Editing a nanobody against a putative Nocardia transcriptional regulator

The target is a putative transcriptional regulator from Nocardia: MAEITAQQCVDILFETTGRRIGPGTFRSYAHRGYAPAPVRHIGRTPVWDEAEIVEWIAERPGQGTRTDLSS

The starting nanobody, numbered sequentially rather than by an antibody scheme: QVQLQESGGGLVQAGGSLRLSCAASGFTSSIFLMGWYRQAPGKEREFVAAITRSGKAVYADSVKGRFTISRDNAKNTVYLQMNSLKPEDTAVYYCAALQAVGDGSERYWGQGTQVTVSS

Predicted complex (target, then binder):
């Protein structure tokens, strides 16, 4: 089972859509139901299911828009 | 350090097919995402497709139904099967990988492989 952190979620989001948001913003999205909820915590750190995050990204409009990959 | 080696590019007629390969080496942790980007002359690099360790894939709208990404975890190799190629697909195609590093990730790029689709 592949579990990822909020930082890794936003890294995938940036790679696939070019949208750059912080992990705090992503946690807020999850809290408000805009993004998938964490599947559990490791200590105080929430983690998400990798496949669920990729599926959520795939359902969003804007895949294939131009991205800034120069950094 | 992670190194990515692409192969499979070339010149092909419109409507034709190509299969790109990218092998990863030198990783020290999980490579949790592998994918393909492309850059045409005078344009920004754009996302094409990505695939997770478990085989879950995301595609740019412009390639859905024509391109298929797949991954061989035993070889740490990602493939892009490109069918029904159009001149608009002409670009340098770059392999990319995200390796887990602590709570974050590091992105690595290949050198790129040229795909040219003639009309």
């Amino acid at each position: 089972m592949a579990e990822i952190t909020a930082q890794q979620c936003v890294d995938i989001l940036f790679e696939t859509t070019g949208r750059r948001i912080g992990p705090g913003t992503f946690r807020s999205y999850a809290h408000r139901g805009y993004a998938p909820a964490p599947v559990r915590h490791i200590g105080r750190t929430p983690v998400w299911d990798e496949a669920e995050i990729v599926e959520w990204i795939a359902e969003r409009p804007g895949q294939g828009t131009r991205t800034d990959l120069s950094s | 350090q992670v190194q990515l080696q692409e192969s499979g590019g070339g010149l092909v007629q419109a409507g034709g097919s190509l299969r790109l390969s990218c092998a990863a080496s030198g990783f020290t942790s999980s490579i949790f995402l592998m994918g393909w980007y492309r850059q045409a002359p005078g344009k920004e690099r754009e996302f094409v497709a990505a695939i997770t360790r478990s085989g879950k894939a995301v595609y740019a709208d412009s390639v859905k139904g024509r391109f298929t990404i797949s991954r061989d975890n035993a070889k740490n190799t990602v493939y892009l099967q490109m069918n029904s190629l159009k001149p608009e697909d002409t670009a340098v195609y770059y392999c990319a990988a995200l390796q887990a590093v602590g709570d974050g990730s590091e992105r690595y790029w290949g050198q790129g492989t040229q795909v040219t689709v003639s009309s």

All structures and effects described here come from computation, and none is measured by experiment.

The first candidate changes the binder's F to Y at position 32, A to S at 100 and D to E at 103, and it draws about level in the prediction. In CDR1, Y32 keeps the contacts with target Q8 and I12 and also reaches target E50. In CDR3, S100 adds a hydrogen bond to target Q8, while E103 holds target T5 much as aspartate does. The extra contacts bring no clear benefit, and the starting design remains the reference.

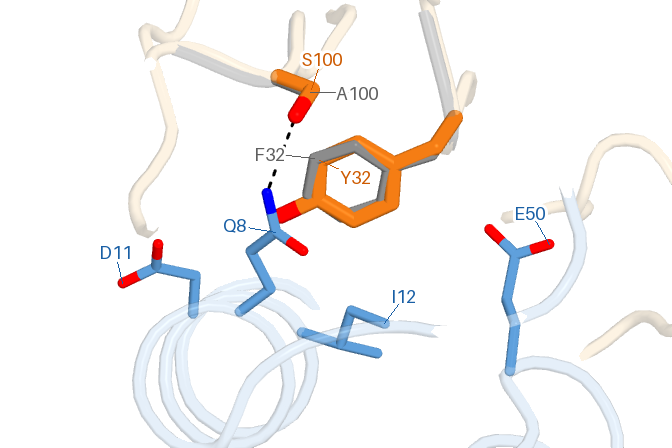
F to Y at 32 and A to S at 100 beside target Q8, D11, I12 and E50, with old side chains gray, new ones orange and target residues blue. In every panel, a dashed line is a polar contact in that particular model; the text follows the consensus of the predictions, so the two can differ.

Next come F to T at 32, L to I at 98 and R to W at 107, which leave the binder far less likely to bind, by the model. No reliable pose emerges. In the reference, CDR3's L98 rests on target D11 and E15, and R107 forms a salt bridge with that same glutamate. Tryptophan cannot supply the charge, though any of the three edits could be responsible.

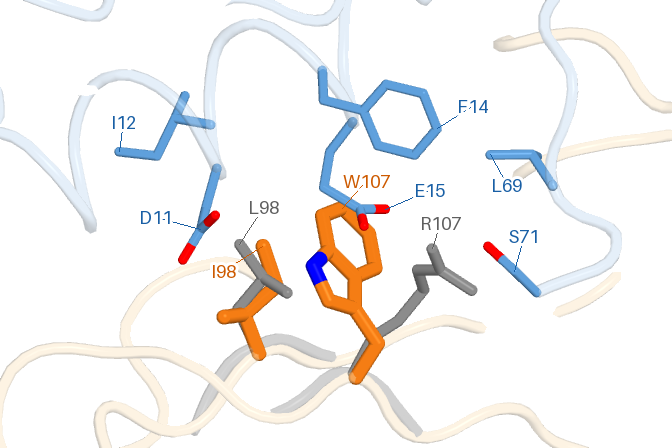
R to W at 107 and L to I at 98, laid onto the reference's pose near target D11, I12, F14 and E15.

With K to R at 56 and R to I at 107, the candidate comes out behind in the prediction. R56 in CDR2 preserves the salt bridge to target E55, whereas I107 touches target E15 without pairing with its charge. The pose shifts, and binder L33 leaves target I12. The lost salt bridge is a plausible cause.

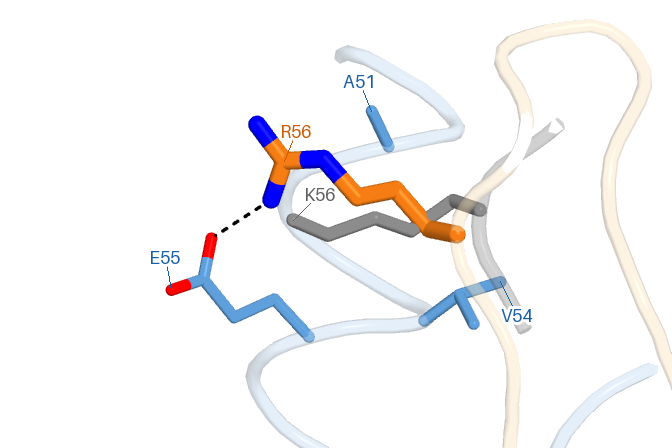
K to R at 56, with target A51, V54 and E55.

Changing S to E at 54 and A to S at 100 is expected to help. Binder S54 only grazes target A51, but the longer glutamate hydrogen bonds to the backbone of target M1 and A2, despite the like charge of target D49 nearby. S100 again bonds to target Q8, and binder F32 picks up target E50. Since S100 also appears in the earlier tie, the glutamate looks the likelier contributor, though it is not tested alone. Both edits enter the reference.

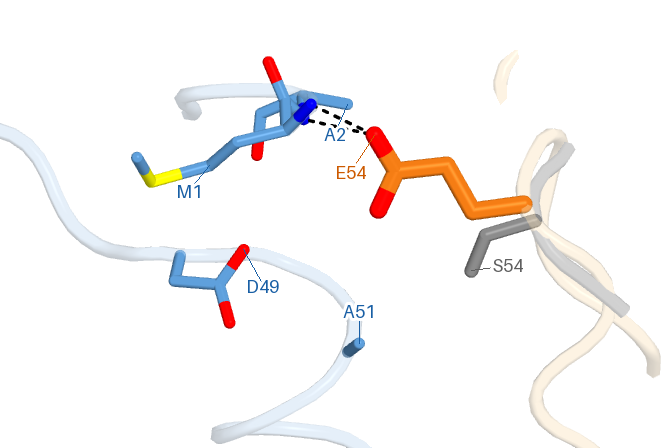
S to E at 54, with target M1, A2, D49 and A51.

The candidate with T to N at 52 and Y to F at 59, both in CDR2, is superior by the score and becomes the reference. N52 still lies against target E50 and V54, and its amide adds a hydrogen bond to that glutamate. F59 just brushes target Q63, where tyrosine has no steady partner. Other contacts rearrange too, with binder V58 moving from target V54 to I57, so the gain has no single clear source.

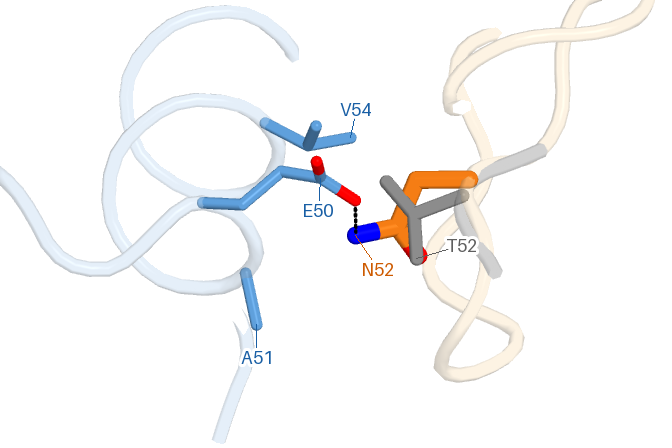
T to N at 52, with target E50, A51 and V54.

F to L at 32 with R to Y at 107 gives a design predicted to bind more weakly. L32 trades target I12 for target E50, and Y107 offers target E15 a neutral hydrogen bond in place of a salt bridge. Binder L33 also loses that glutamate, and binder N52 loses its hydrogen bond, suggesting that the cost spreads beyond the edited sites.

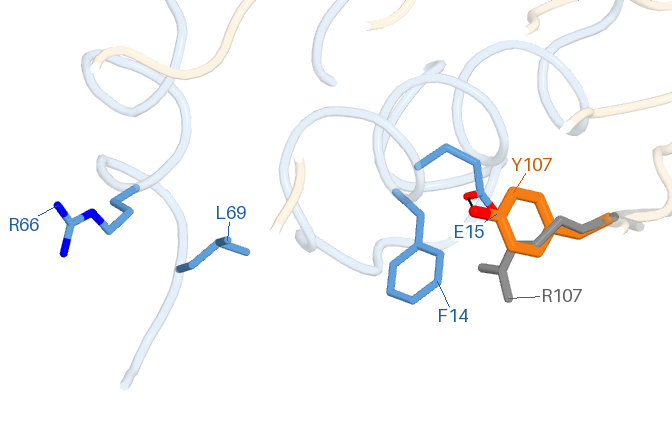
R to Y at 107, with target F14, E15, R66 and L69.

Pairing R to M at 53 with L to N at 98 puts the candidate far behind in the prediction, with no dependable pose. Methionine cannot reproduce the salt bridge from CDR2's R53 to target E50. Asparagine puts a polar amide where leucine lies across target D11, I12 and E15, a helical surface that may prefer a nonpolar partner despite its acids.

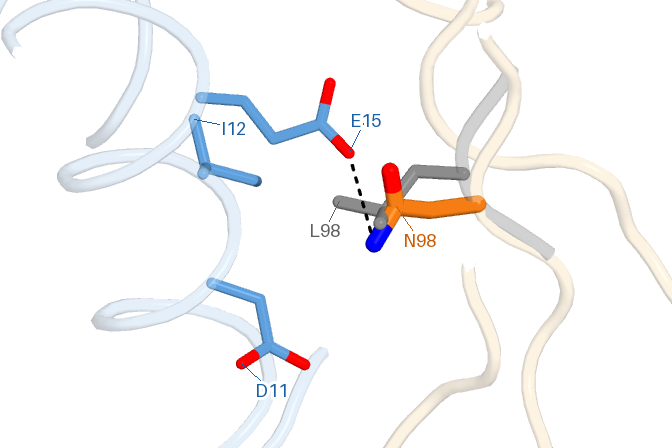
L to N at 98, with target D11, I12 and E15.

V to A at 58 and L to W at 98 are expected to hurt badly, and the model cannot place the binder with confidence. In the reference, CDR2's V58 sits among target T16, I57, A58 and Q63. Alanine would fill less of that space, while tryptophan may be too bulky for the leucine's site.

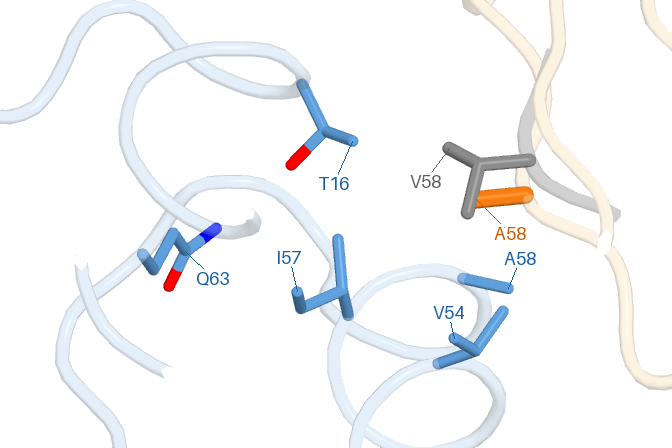
V to A at binder position 58, with target T16, V54, I57, A58 and Q63.

Another candidate takes K to W at 56 and D to Q at 103, and is far inferior by the score. Its placement is uncertain. Tryptophan removes the salt bridge to target E55 and brings a large ring up to that helix. Binder D103 bonds to target T5 through the backbone, which glutamine could also do, so the old contacts say little about that edit.

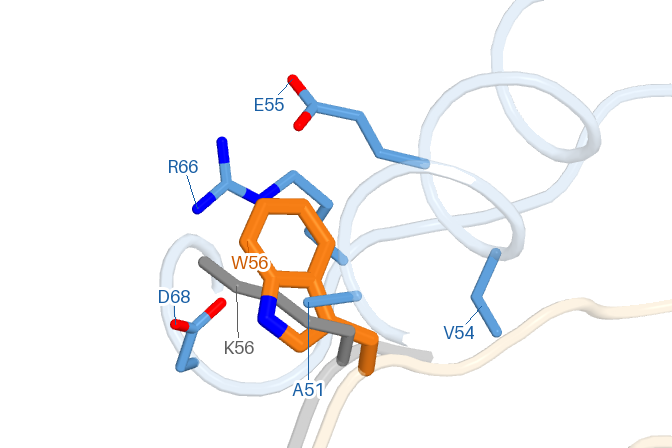
K to W at 56, with target A51, V54 and E55.

After L to R at 33, R to Y at 53 and S to L at 100, the model finds binding much less likely and settles on no trustworthy pose. The edits remove the side chains that bridge to target E50 and hydrogen bond to target Q8. An arginine in CDR1 might seem suited to target E15, which L33 touches, but any such benefit fails to rescue the combination.

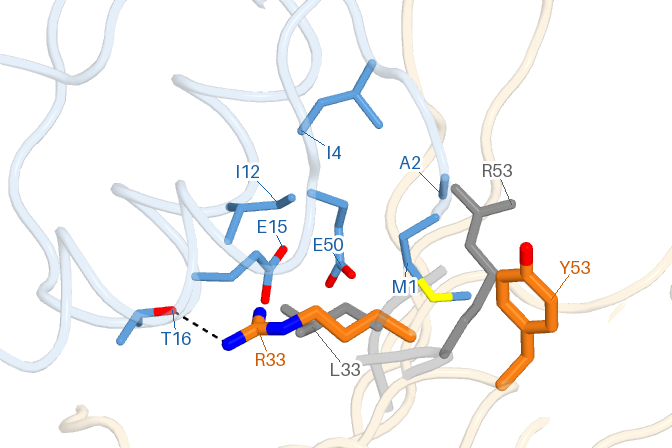
L to R at 33 and R to Y at 53, with target A2, I12, E15, T16 and E50.

F to I at 32, N to P at 52 and K to I at 56 yield a design predicted to bind more tightly, and all three join the reference. I32 keeps target Q8 and I12. P52 stays against target E50 and V54 without the hydrogen bond, and I56 leans on target E55 without the salt bridge, so neither polar link is essential. Binder R53 gains target A2, and binder E54 is no longer close to the like charge of target D49. Proline may steady CDR2 in a favorable shape, but that is an inference.

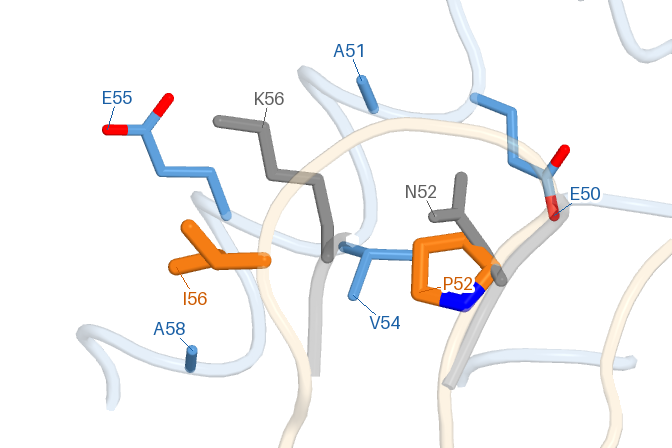
K to I at 56 and N to P at 52, with target E50, A51, V54, E55 and A58.

E to V at 54 together with R to H at 107 is inferior by the score. By now binder E54 only skims the target, as does its replacement. H107 hydrogen bonds to target E15, but histidine is mostly uncharged and the salt bridge is gone, which seems the more likely cost.

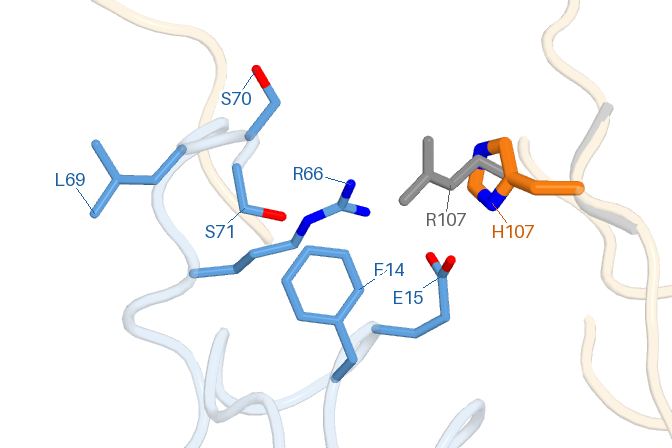
R to H at 107, with target F14, E15, R66 and L69.

With S to R at 105 and R to W at 107, predicted binding is far weaker and no convincing pose appears. CDR3's small S105 fits against target D11 with both backbone and side-chain hydrogen bonds. Arginine complements the charge there but may not fit, and the salt bridge to target E15 is again forfeited.

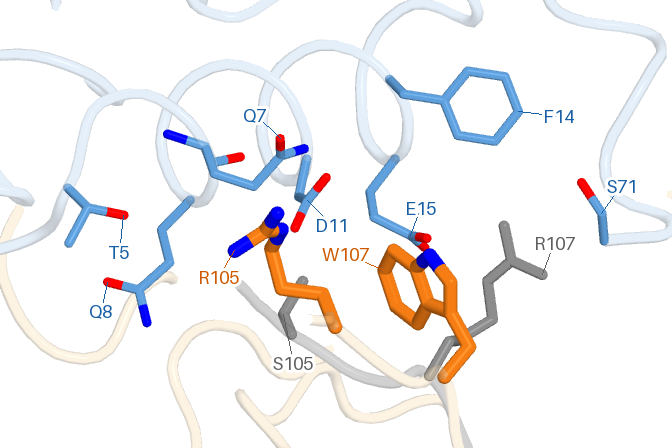
R to W at 107 and S to R at 105, laid onto the reference's pose near target Q7, Q8, D11, F14 and E15.

The candidate carrying F to L at 59 and S to H at 105 comes out far behind in the prediction, also without a reliable pose. Binder F59 has only a glancing contact with target Q63, so suspicion falls on replacing the serine beside target D11 with something larger. An effect of L59 on the nanobody's own structure remains possible.

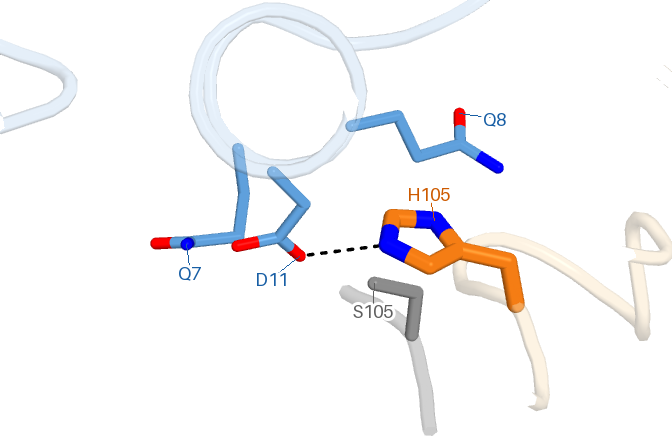
S to H at 105, with target Q7, Q8 and D11.

P to T at 52 and I to K at 56 restore two starting residues, and are expected to hurt greatly. T52 touches the same target residues as proline, K56 recovers the salt bridge to target E55, and binder E54 regains its bonds to the target's N-terminal backbone. Meanwhile, binder L33 loses target E15 and binder R53 loses target A2. These contacts hardly explain so large a drop, but P52, I56 or both evidently matter in this background.

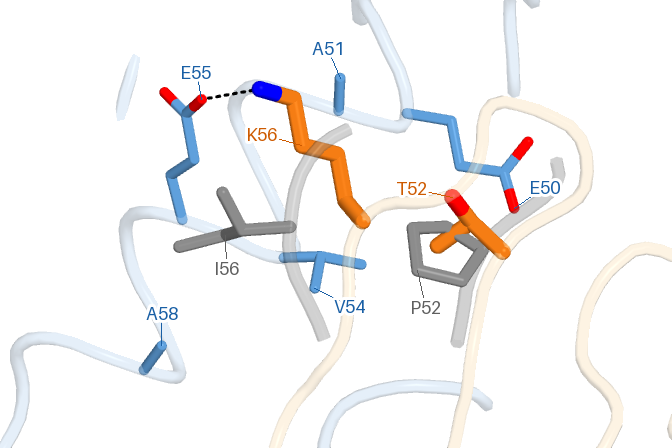
I to K at 56 and P to T at 52, with target E50, A51, V54, E55 and A58.

Combining I to T at 32, V to I at 58 and G to K at 104 makes binding far less likely, by the model, and leaves the pose unresolved. Threonine is a more polar partner for target I12, and isoleucine adds bulk against target T16 and A58. Lysine may disturb the CDR3 shape that lets G104 make its backbone bond to target Q8. These effects cannot be separated.

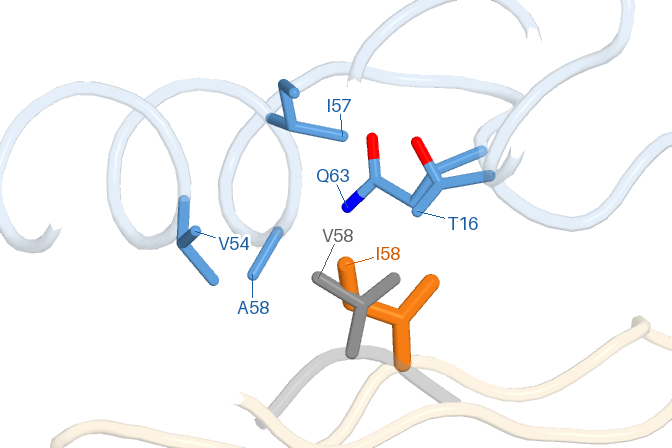
V to I at binder position 58, with target T16, V54, I57, A58 and Q63.

I to S at 32, G to W at 55 and R to T at 107 produce a candidate far inferior by the score, whose position on the target is uncertain. Serine offers less surface to target Q8 and I12, tryptophan may crowd CDR2 near target A51, and threonine cannot form a salt bridge with target E15.

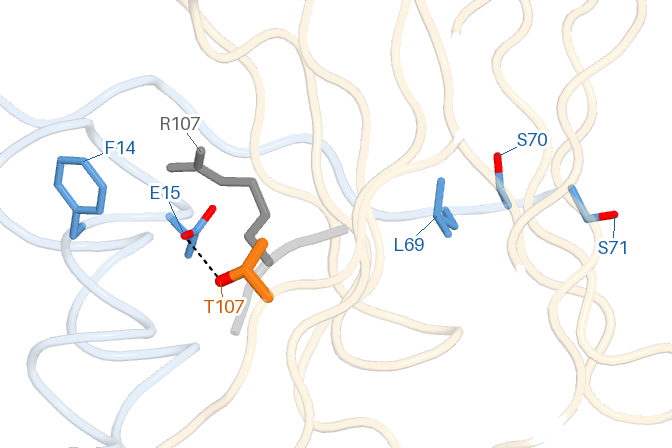
R to T at 107, with target F14, E15, L69, S70 and S71.

The best design is therefore the reference carrying I32, P52, E54, I56, F59 and S100. It is predicted to bind far more tightly than the start, with a confidently modelled interface: QVQLQESGGGLVQAGGSLRLSCAASGFTSSIILMGWYRQAPGKEREFVAAIPREGIAVFADSVKGRFTISRDNAKNTVYLQMNSLKPEDTAVYYCAALQSVGDGSERYWGQGTQVTVSS

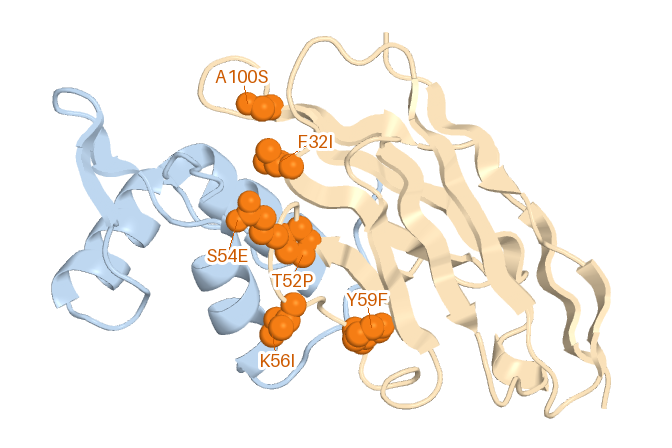
The whole final complex, with the target pale blue, the binder pale orange and side chains that differ from the start as orange spheres.

The predictions favor a binder that covers two helical patches on this target. On the first, target E15 takes a salt bridge from binder R107, hydrogen bonds from framework Y37, and packing from binder L33 and L98. Small CDR3 residues, S100, G104 and S105, hydrogen bond to target Q8 and D11, while binder I32 supplies a nonpolar surface for target I12. On the second patch, the model favors binder R53 paired with target E50, and compact nonpolar side chains, binder P52, I56 and V58, along target V54, E55 and A58.

The predictions argue against giving up either of those arginines, replacing L98 or V58, enlarging 104 or 105, placing small polar residues at 32, or putting tryptophan at 55 or 56. Each warning rests on combined edits, and the most often repeated concerns R107. Added hydrogen bonds and salt bridges do not by themselves make a better design here: at binder positions 52 and 56, the nonpolar pair comes out ahead in the prediction.